The starting design is an antibody Fv set against a largely helical face of its target, a bacterial transcriptional regulator SbtR-like C-terminal domain-containing protein.

Target sequence: MRAAGTRLLTRAQAEGMARTDIDGTDLFALARSLAWLSDQPSLAPRADHLFDVVVSAIVTSAGSRDVERAP

Starting design: VH: QVQLQESGPGLVKPSETLSLTCTVSGGSISSDDWSWIRQPPGKGLEWIGYIDDDGFTNYNPSLKSRVTISVDTSKKQFSLKLSSVTAADTAVYYCARTYDTEEYSAFDIWGQGTMVTVSS VL: QSALTQPASVSGSPGQSITISCTGTSSDSGLFDDRSWYQQHPGKAPKFMIYDDSKRASGVSNRFSGSKSGNTASLTISGLQAEDEADYYCSSLSFRLRTAFGGGTKLTVL

The two are predicted to dock like this:
Amino acid sequence: MRAAGTRLLTRAQAEGMARTDIDGTDLFALARSLAWLSDQPSLAPRADHLFDVVVSAIVTSAGSRDVERAP
Amino acid sequence: QVQLQESGPGLVKPSETLSLTCTVSGGSISSDDWSWIRQPPGKGLEWIGYIDDDGFTNYNPSLKSRVTISVDTSKKQFSLKLSSVTAADTAVYYCARTYDTEEYSAFDIWGQGTMVTVSS
Amino acid sequence: QSALTQPASVSGSPGQSITISCTGTSSDSGLFDDRSWYQQHPGKAPKFMIYDDSKRASGVSNRFSGSKSGNTASLTISGLQAEDEADYYCSSLSFRLRTAFGGGTKLTVL
């Protein structure tokens, strides 16, 4: 999944739809860290919410650059 | 060249642990992600989880409390354990290679599948 | 995590084109995920057909094409043949690095 993370992030960054100060290694590390948290009994109920928070921090809600959109 | 074959008991009693093994032949186990997917009779595909070459696992949240995936690189095998089974766990179980490259990530090679019935 | 919605069934006559939709939800969809498509004949394992939204796997006929617009991926089969009668599943891989499958679509060739 390391290559998948890099490919998805790079595509979103090229379209101006994701923050540019992280790379695929960062995304992969975050995803693995959150999956590990899911193994901790006290934190497992929070893991899906924390995945949502991380995804929201990576994607831009408005886009900071022109992005080609279908009309 | 790469082939996958599931093996294990076809019948499991309720509350027991379902245990399956996938044997990888014709290639290396060391560079890809390895997944389990299941399909209840007449129903759709459900992803269970994967294990990577570092031994790291990622599971479907709906199953996570009951799932363990492991790898034995010396035997070219990876395994699924699903604890506390009920009739809802009756399904065909597939192992699959998750091919992960700069060009794509997909389940490009599948085993034949093995039917597991959970019944008293 | 992400739910993928497919129609339960579609049908077409030989030679027609048909389209199967696959709609995701939320911030994990659209530009932020990859869609793949799998064909499954009865009693057989799924066959890898489409990846990266629109690219065909090796050996897949050019009658099969994939696309994605917004949260909706589409599989189009042109020149429909009897052998195309099967179940079709979309899948999504997003920043969560977890896979989700759609519910599947049964294609009937009339």
């Amino acid at each position: 999944m390391r290559a998948a993370g890099t490919r998805l992030l790079t595509r979103a960054q090229a379209e101006g739809m994701a923050r540019t100060d992280i790379d695929g290694t960062d995304l992969f590390a975050l995803a693995r860290s959150l999956a590990w948290l899911s193994d901790q009994p006290s934190l497992a109920p929070r893991a899906d919410h924390l995945f949502d928070v991380v995804v929201s921090a990576i994607v831009t809600s408005a886009g900071s650059r022109d992005v080609e959109r279908a009309p | 060249q790469v082939q996958l074959q599931e093996s294990g008991p076809g019948l499991v009693k309720p509350s027991e642990t379902l245990s399956l093994t996938c044997t990888v032949s014709g290639g290396s186990i060391s560079s890809d992600d390895w997944s389990w997917i299941r399909q209840p009779p007449g129903k759709g595909l459900e992803w269970i989880g994967y294990i990577d070459d570092d031994g790291f696992t990622n599971y479907n949240p709906s199953l996570k409390s009951r799932v363990t995936i492991s790898v034995d690189t010396s035997k070219k095998q990876f395994s699924l354990k699903l604890s506390s089974v009920t009739a809802a766990d009756t399904a065909v179980y597939y192992c699959a290679r998750t091919y992960d490259t700069e060009e794509y990530s997909a389940f490009d090679i599948w085993g034949q599948g093995t039917m597991v019935t959970v019944s008293s | 995590q992400s739910a993928l919605t497919q129609p339960a069934s579609v049908s077409g006559s030989p030679g027609q084109s048909i389209t199967i939709s696959c709609t995701g939800t939320s911030s994990d969809s659209g530009l932020f995920d990859d869609r793949s498509w799998y064909q499954q004949h009865p009693g057989k394992a799924p066959k890898f057909m489409i990846y990266d939204d629109s690219k065909r796997a090796s050996g897949v006929s050019n009658r099969f094409s994939g696309s994605k617009s917004g949260n909706t991926a589409s599989l189009t089969i042109s020149g429909l043949q009897a052998e195309d009668e099967a179940d079709y599943y979309c899948s999504s891989l997003s920043f969560r690095l977890r896979t989700a499958f759609g519910g599947g679509t049964k294609l009937t060739v009339l």

Residues are numbered sequentially along each chain. Heavy-chain Asp33, Tyr50, Thr98 and Asp100 gather around target Met1. The light chain's CDR-L1 loop meets target Arg7 and Arg11, while CDR-L3 lies against a hydrophobic patch that includes target Leu27, Ala31 and Phe51.

All structures and binding verdicts here are computed predictions, not measurements. Each mutant is made from, and compared with, the best design so far, called the parent sequence.

## Mutant 1: light-chain Leu97

Light-chain p.Leu97Gly removes a CDR-L3 side chain that rests on target Met1, Phe28 and Ala31. Predicted binding is weaker. Glycine only grazes Met1, and although contacts also shift elsewhere, the lost hydrophobic packing is the likely cost.

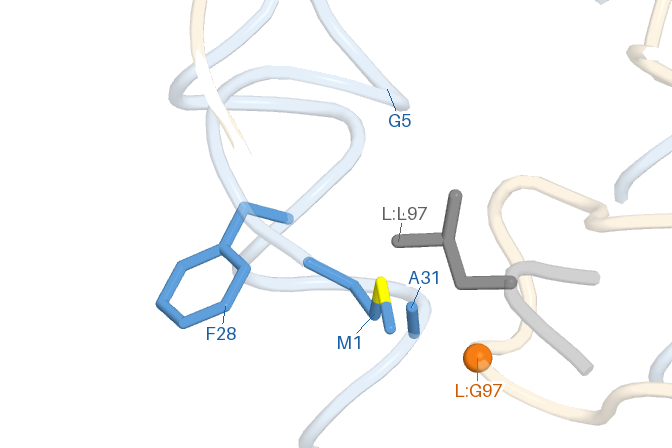
Light-chain p.Leu97Gly near target Met1, Phe28 and Ala31, with the old side chain gray, the new one orange and target residues blue. These views use one predicted model apiece and draw its polar contacts as dashes; a bond that most other predictions lack is treated as absent in the text.

## Mutant 2: light-chain Asp52

In CDR-L2, light-chain p.Asp52Glu lengthens an acid that forms a salt bridge with target Arg11. Predicted affinity is about the same, so the parent sequence stays. Glutamate pairs with target Arg7 instead, apparently an even trade.

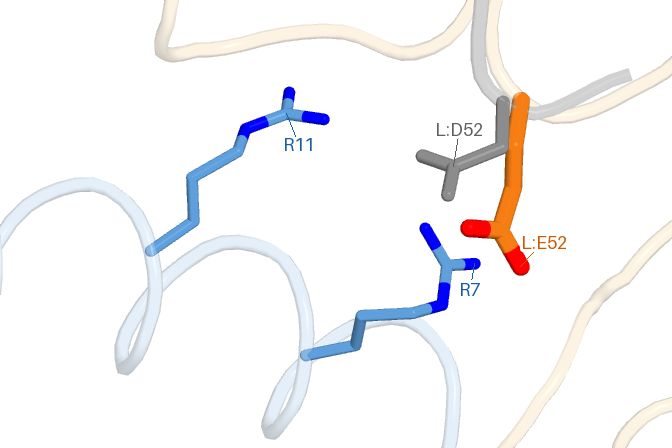
Light-chain p.Asp52Glu beside target Arg7 and Arg11.

## Mutant 3: heavy-chain Asp54

Heavy-chain p.Asp54Glu extends a CDR-H2 aspartate that only brushes target Arg2 and Arg32. The mutant ties with the parent sequence in silico and is not kept. Glutamate forms salt bridges with both arginines, but competition from water may make them worth little.

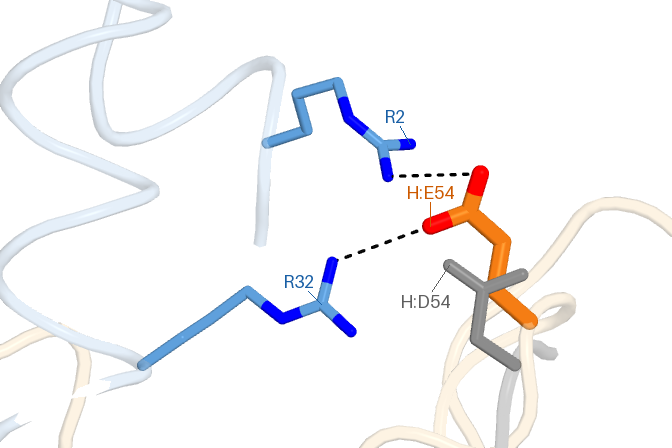
Heavy-chain p.Asp54Glu with target Arg2 and Arg32.

## Mutant 4: heavy-chain Tyr50, light-chain Leu31

Heavy-chain p.Tyr50Ser removes a CDR-H2 ring lying against target Met1. Light-chain p.Leu31Phe enlarges a CDR-L1 residue that touches target Arg11, Glu15 and Met17, its backbone hydrogen-bonded to Arg11. Predicted affinity decreases. The complex cannot be modelled reliably, and neither substitution can be singled out.

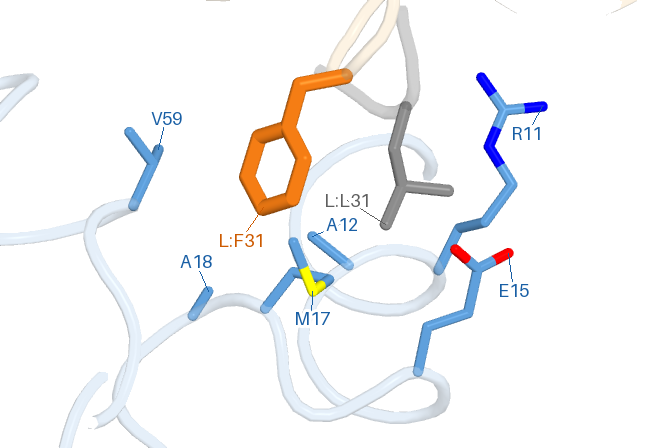
Light-chain p.Leu31Phe among target Arg11, Ala12, Glu15 and Met17.

## Mutant 5: heavy-chain Asp100

Heavy-chain p.Asp100Leu replaces the CDR-H3 aspartate that hydrogen-bonds to the backbone of target Met1 through Ala4. This mutant underperforms in silico, and its placement on the target is uncertain. Aspartate probably caps the free backbone NH groups at the start of the target helix, which leucine cannot do.

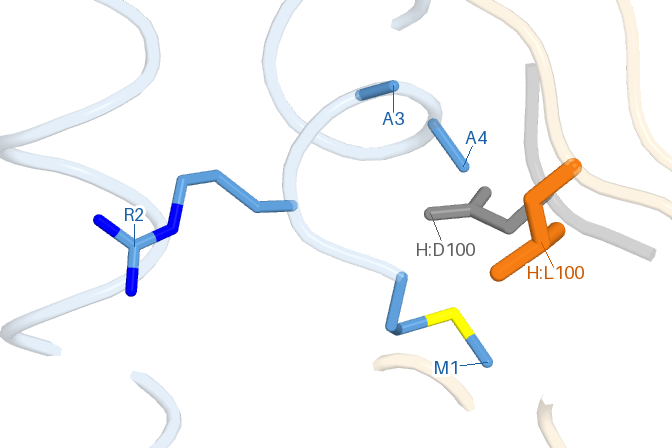
Heavy-chain p.Asp100Leu at target Met1, Arg2, Ala3 and Ala4.

## Mutant 6: heavy-chain Ser105

Also in CDR-H3, heavy-chain p.Ser105Leu changes a serine hydrogen-bonded to target Arg7. The result is expected to be a weaker binder. Leucine contacts target Met1 and Ala4, but the hydrogen bond is gone and heavy-chain Thr98 loses touch with Met1. Those losses seem to outweigh the new packing.

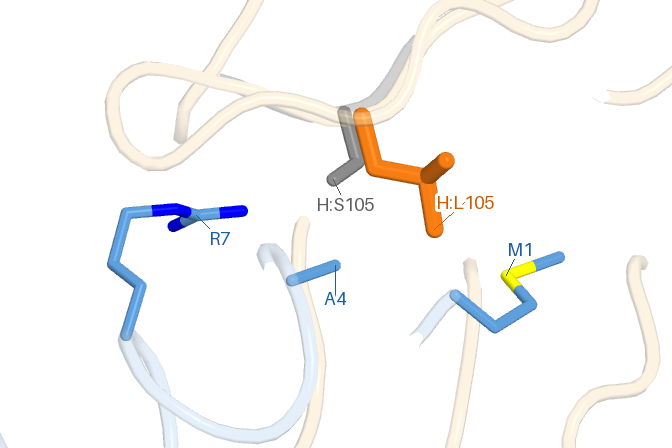
Heavy-chain p.Ser105Leu near target Met1, Ala4 and Arg7.

## Mutant 7: heavy-chain Thr98

Heavy-chain p.Thr98Leu alters a CDR-H3 residue that sits against target Met1. Predicted affinity increases, and this mutant becomes the parent sequence. Leucine touches the same partner, so the gain plausibly comes from a larger, wholly nonpolar side chain suiting methionine better.

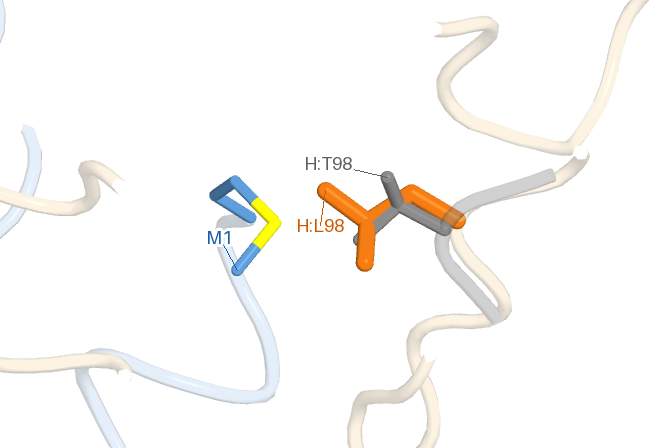
Heavy-chain p.Thr98Leu next to target Met1.

## Mutant 8: heavy-chain Glu102, light-chain Phe32

Heavy-chain p.Glu102Trp changes a CDR-H3 residue that skims target Ala3 and Arg7, while light-chain p.Phe32Trp enlarges a CDR-L1 ring on target Ala12, Met17 and Val59. Predicted affinity is lower. The tryptophans add contacts with target Thr6 and Val67, respectively, but light-chain Asp52 and Asp53 lose their salt bridges to target Arg11. That loss may be the cause, and either substitution could be behind it.

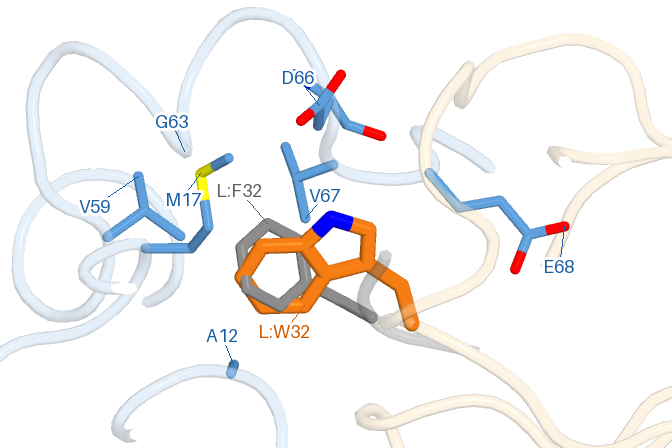
Light-chain p.Phe32Trp with target Ala12, Met17, Val59 and Val67.

## Mutant 9: light-chain Arg96 and Leu97

Light-chain p.Arg96Leu and p.Leu97Gly change neighbours in CDR-L3. Arg96 lies on target Phe51 and pairs with target Asp52, while Leu97 touches target Met1, Ala4, Phe28 and Ala31. The mutant outperforms the parent sequence in silico, and both substitutions are carried forward.

Leu96 settles against target Leu27, Ala31, Phe51 and Val54, Gly97 hardly reaches Met1, and light-chain Arg98 gains a salt bridge to target Asp48. Since glycine alone was unfavorable earlier, leucine's fit to this hydrophobic patch probably drives the gain, though glycine may help the loop accommodate it.

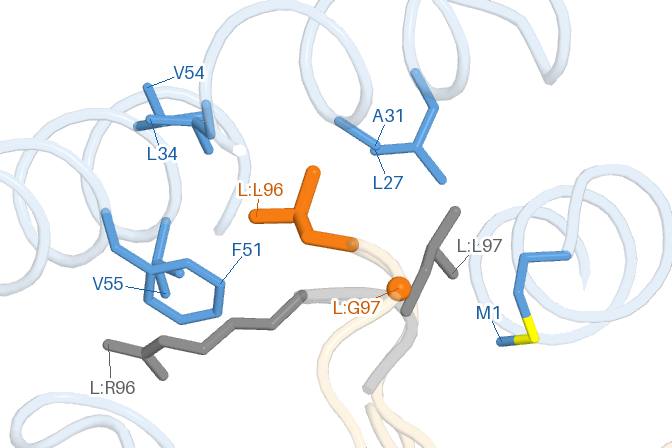
Light-chain p.Arg96Leu and p.Leu97Gly by target Met1, Leu27, Ala31, Phe51 and Val54.

## Mutant 10: light-chain Asp34

Light-chain p.Asp34Tyr replaces a CDR-L1 acid that forms salt bridges with target Arg7 and Arg11 and touches Leu8. Predicted binding is stronger, and tyrosine joins the parent sequence. It lies along target Ala4, Arg7 and Leu8 and hydrogen-bonds to Arg7, which also gains a salt bridge with light-chain Asp52. Covering the helix while keeping a polar contact appears to be worth more than the original charge pairs.

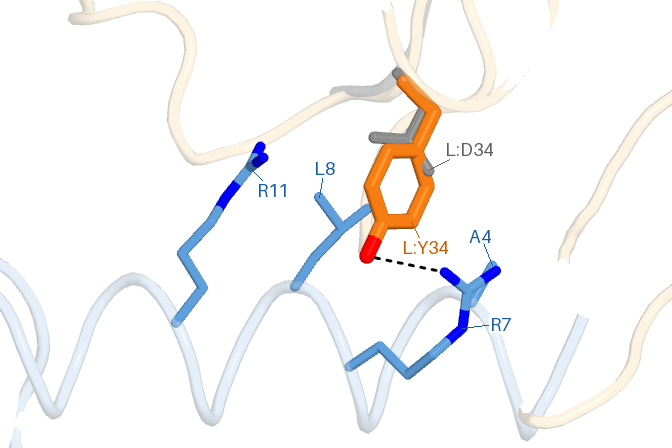
Light-chain p.Asp34Tyr alongside target Ala4, Arg7, Leu8 and Arg11.

## Mutant 11: heavy-chain Phe56 and Thr101

Heavy-chain p.Phe56Met swaps a CDR-H2 ring resting on target Arg32, and heavy-chain p.Thr101Glu changes a CDR-H3 residue whose backbone hydrogen-bonds to target Arg7. Predicted binding is essentially unchanged, and neither is kept. Both contacts survive, which may explain the tie, although heavy-chain Asp52 loses its salt bridge to Arg32.

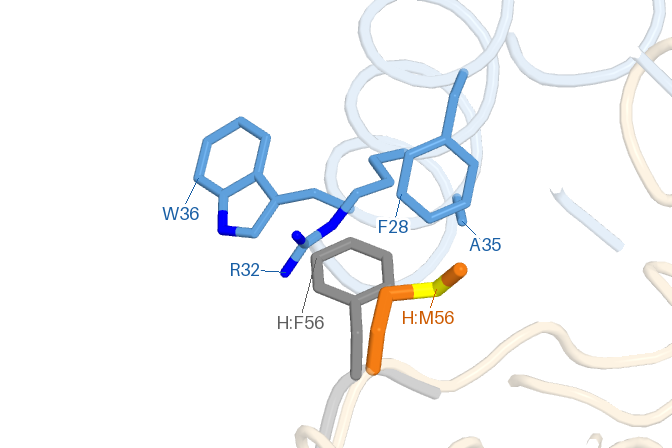
Heavy-chain p.Phe56Met near target Phe28, Arg32, Ala35 and Trp36.

## Mutant 12: heavy-chain Asp54, light-chain Leu96

Heavy-chain p.Asp54Ser removes an acid now paired with target Arg32, and light-chain p.Leu96Phe enlarges the residue on target Leu27, Ala31, Phe51 and Val54. Together they underperform in silico. Phenylalanine also reaches target Leu30, Leu34, Val55 and Ile58, but light-chain Phe95 loses Val55, and the salt bridges from heavy-chain positions 52 and 54 to Arg32 disappear. Crowding, lost charge pairing or both could be responsible.

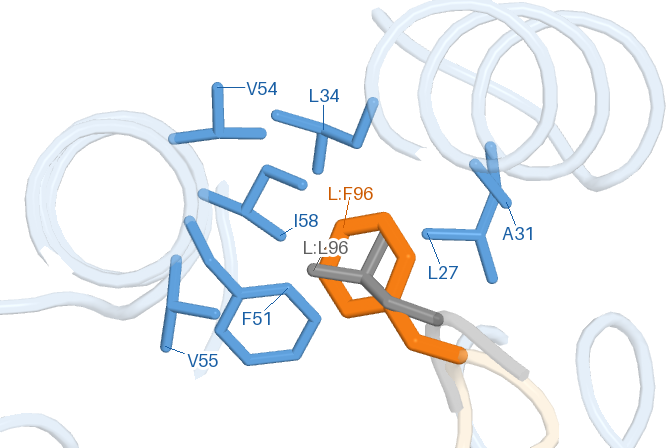
Light-chain p.Leu96Phe among target Leu27, Ala31, Leu34, Phe51, Val54, Val55 and Ile58.

## Mutant 13: light-chain Gly97

Light-chain p.Gly97Lys puts a long, charged side chain where glycine just grazes target Met1. Predicted affinity decreases sharply. Lysine itself scarcely meets Met1, but heavy-chain Asp33, Tyr50 and Leu98 all lose their hold on that residue, suggesting that lysine disrupts the pocket around it.

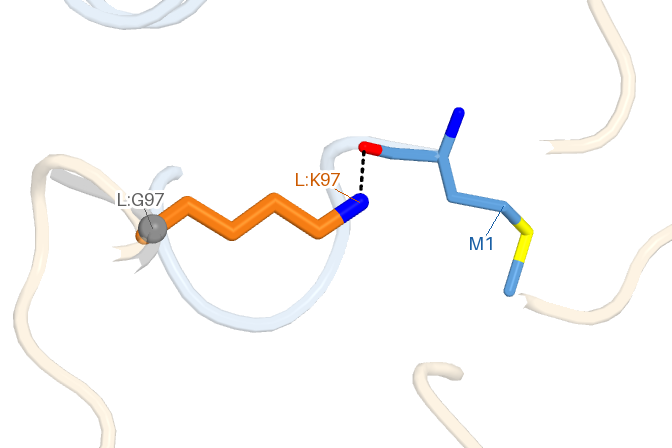
Light-chain p.Gly97Lys beside target Met1.

## Mutant 14: heavy-chain Tyr59

In CDR-H2, heavy-chain p.Tyr59Leu replaces a ring that leans on target Asp39. Predicted affinity holds about level, and tyrosine stays. Leucine makes only glancing contact with Asp39, so this packing probably contributes little.

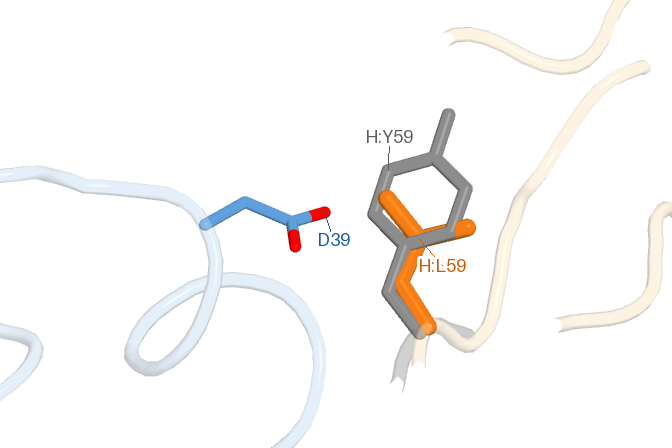
Heavy-chain p.Tyr59Leu next to target Asp39.

## Mutant 15: light-chain Tyr34

Light-chain p.Tyr34Arg exchanges the tyrosine that covers target Ala4, Arg7 and Leu8 and hydrogen-bonds to Arg7. The mutant is expected to be a far weaker binder. No dependable structure emerges, but repulsion from target Arg7 and Arg11, on top of losing the ring, is a likely reason.

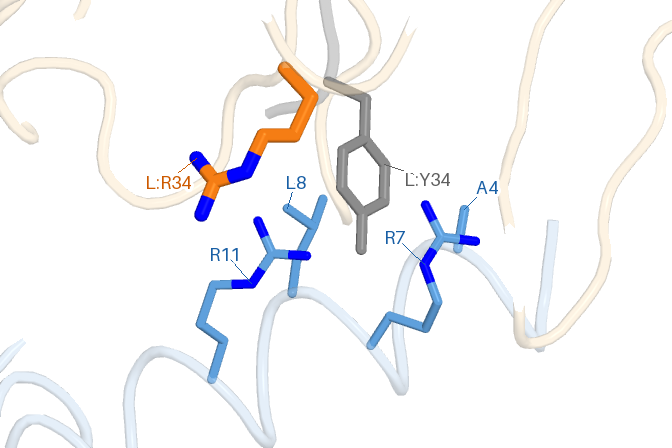
Light-chain p.Tyr34Arg with target Ala4, Arg7, Leu8 and Arg11.

## Mutant 16: heavy-chain Ser105

Heavy-chain p.Ser105Arg revisits the serine hydrogen-bonded to target Arg7. Predicted binding is weaker. Like leucine before it, arginine trades that bond for contact with target Met1 and Ala4. Heavy-chain Tyr50 and Leu98 and light-chain Leu93 all lose Met1, so bulk here seems to displace existing packing.

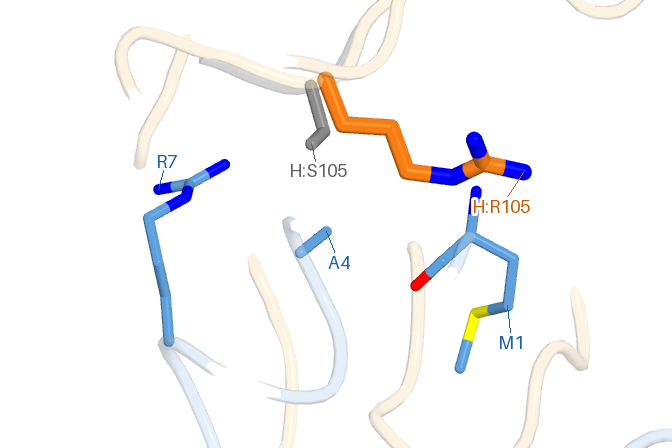
Heavy-chain p.Ser105Arg near target Met1, Ala4 and Arg7.

## Mutant 17: heavy-chain Glu102

Heavy-chain p.Glu102Ala trims the glutamate at the fringe of target Ala3 and Arg7. In silico it performs much like the parent sequence, which is retained. Alanine is just as peripheral, suggesting that the acid does little for the interface.

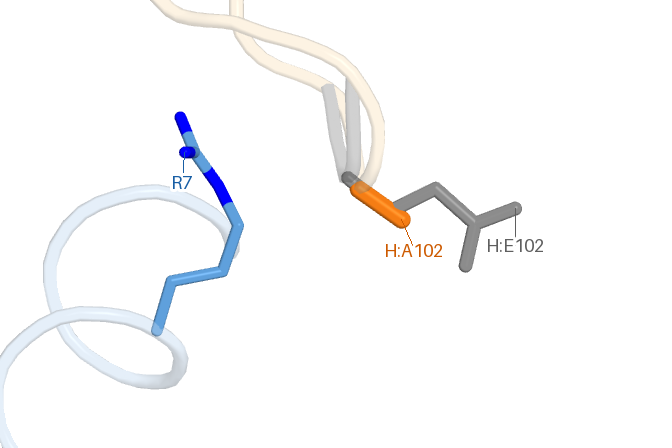
Heavy-chain p.Glu102Ala beside target Arg7.

## Mutant 18: heavy-chain Phe56 and Ser105

Heavy-chain p.Phe56Trp enlarges the ring on target Arg32, while heavy-chain p.Ser105Gly removes the side chain bonded to target Arg7. Predicted affinity is lower. Tryptophan still rests on Arg32, glycine only skims target Ala4 and Arg7, and light-chain Leu96 loses target Val54. The missing serine hydrogen bond fits the other results at position 105, but tryptophan may share the blame.

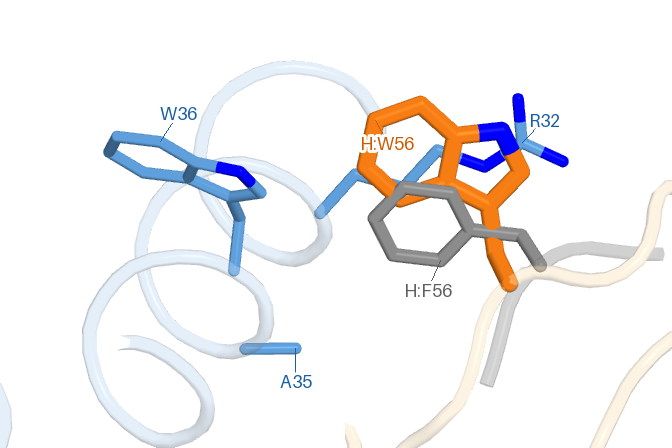
Heavy-chain p.Phe56Trp by target Arg32, Ala35 and Trp36.

## What the predictions favor

The best design is mutant 10, which carries heavy-chain p.Thr98Leu and light-chain p.Asp34Tyr, p.Arg96Leu and p.Leu97Gly. Its predicted binding is far stronger than that of the starting design, and its interface is modelled with confidence.

Final design: VH: QVQLQESGPGLVKPSETLSLTCTVSGGSISSDDWSWIRQPPGKGLEWIGYIDDDGFTNYNPSLKSRVTISVDTSKKQFSLKLSSVTAADTAVYYCARLYDTEEYSAFDIWGQGTMVTVSS VL: QSALTQPASVSGSPGQSITISCTGTSSDSGLFDYRSWYQQHPGKAPKFMIYDDSKRASGVSNRFSGSKSGNTASLTISGLQAEDEADYYCSSLSFLGRTAFGGGTKLTVL

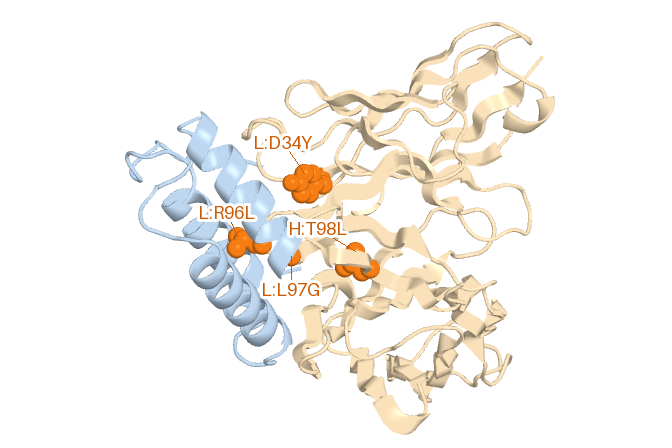
The final complex, with the target pale blue, the binder pale orange and side chains that differ from the start as orange spheres.

Around target Met1, the predictions favor a hydrophobic pocket of heavy-chain Tyr50 and Leu98 and light-chain Leu93, with heavy-chain Asp100 accepting hydrogen bonds from the start of the helix. At target Arg7, they favor a small hydroxyl side chain at heavy-chain 105 and a tyrosine at light-chain 34 that both packs and hydrogen-bonds, with light-chain acids nearby for Arg7 and Arg11. On the patch around target Leu27, Ala31, Phe51 and Val54, they favor nonpolar light-chain Leu96, flanked by Phe95 and Gly97.

They disfavor positive charge at light-chain 34 or 97, bulk at heavy-chain 105 and a hydrophobic replacement for heavy-chain Asp100. Longer acids at the edges make little difference, and every mutant that introduces phenylalanine or tryptophan underperforms in silico, though always alongside a second substitution. Added contact is predicted to pay when it leaves the Met1 pocket and its neighbouring hydrogen bonds intact.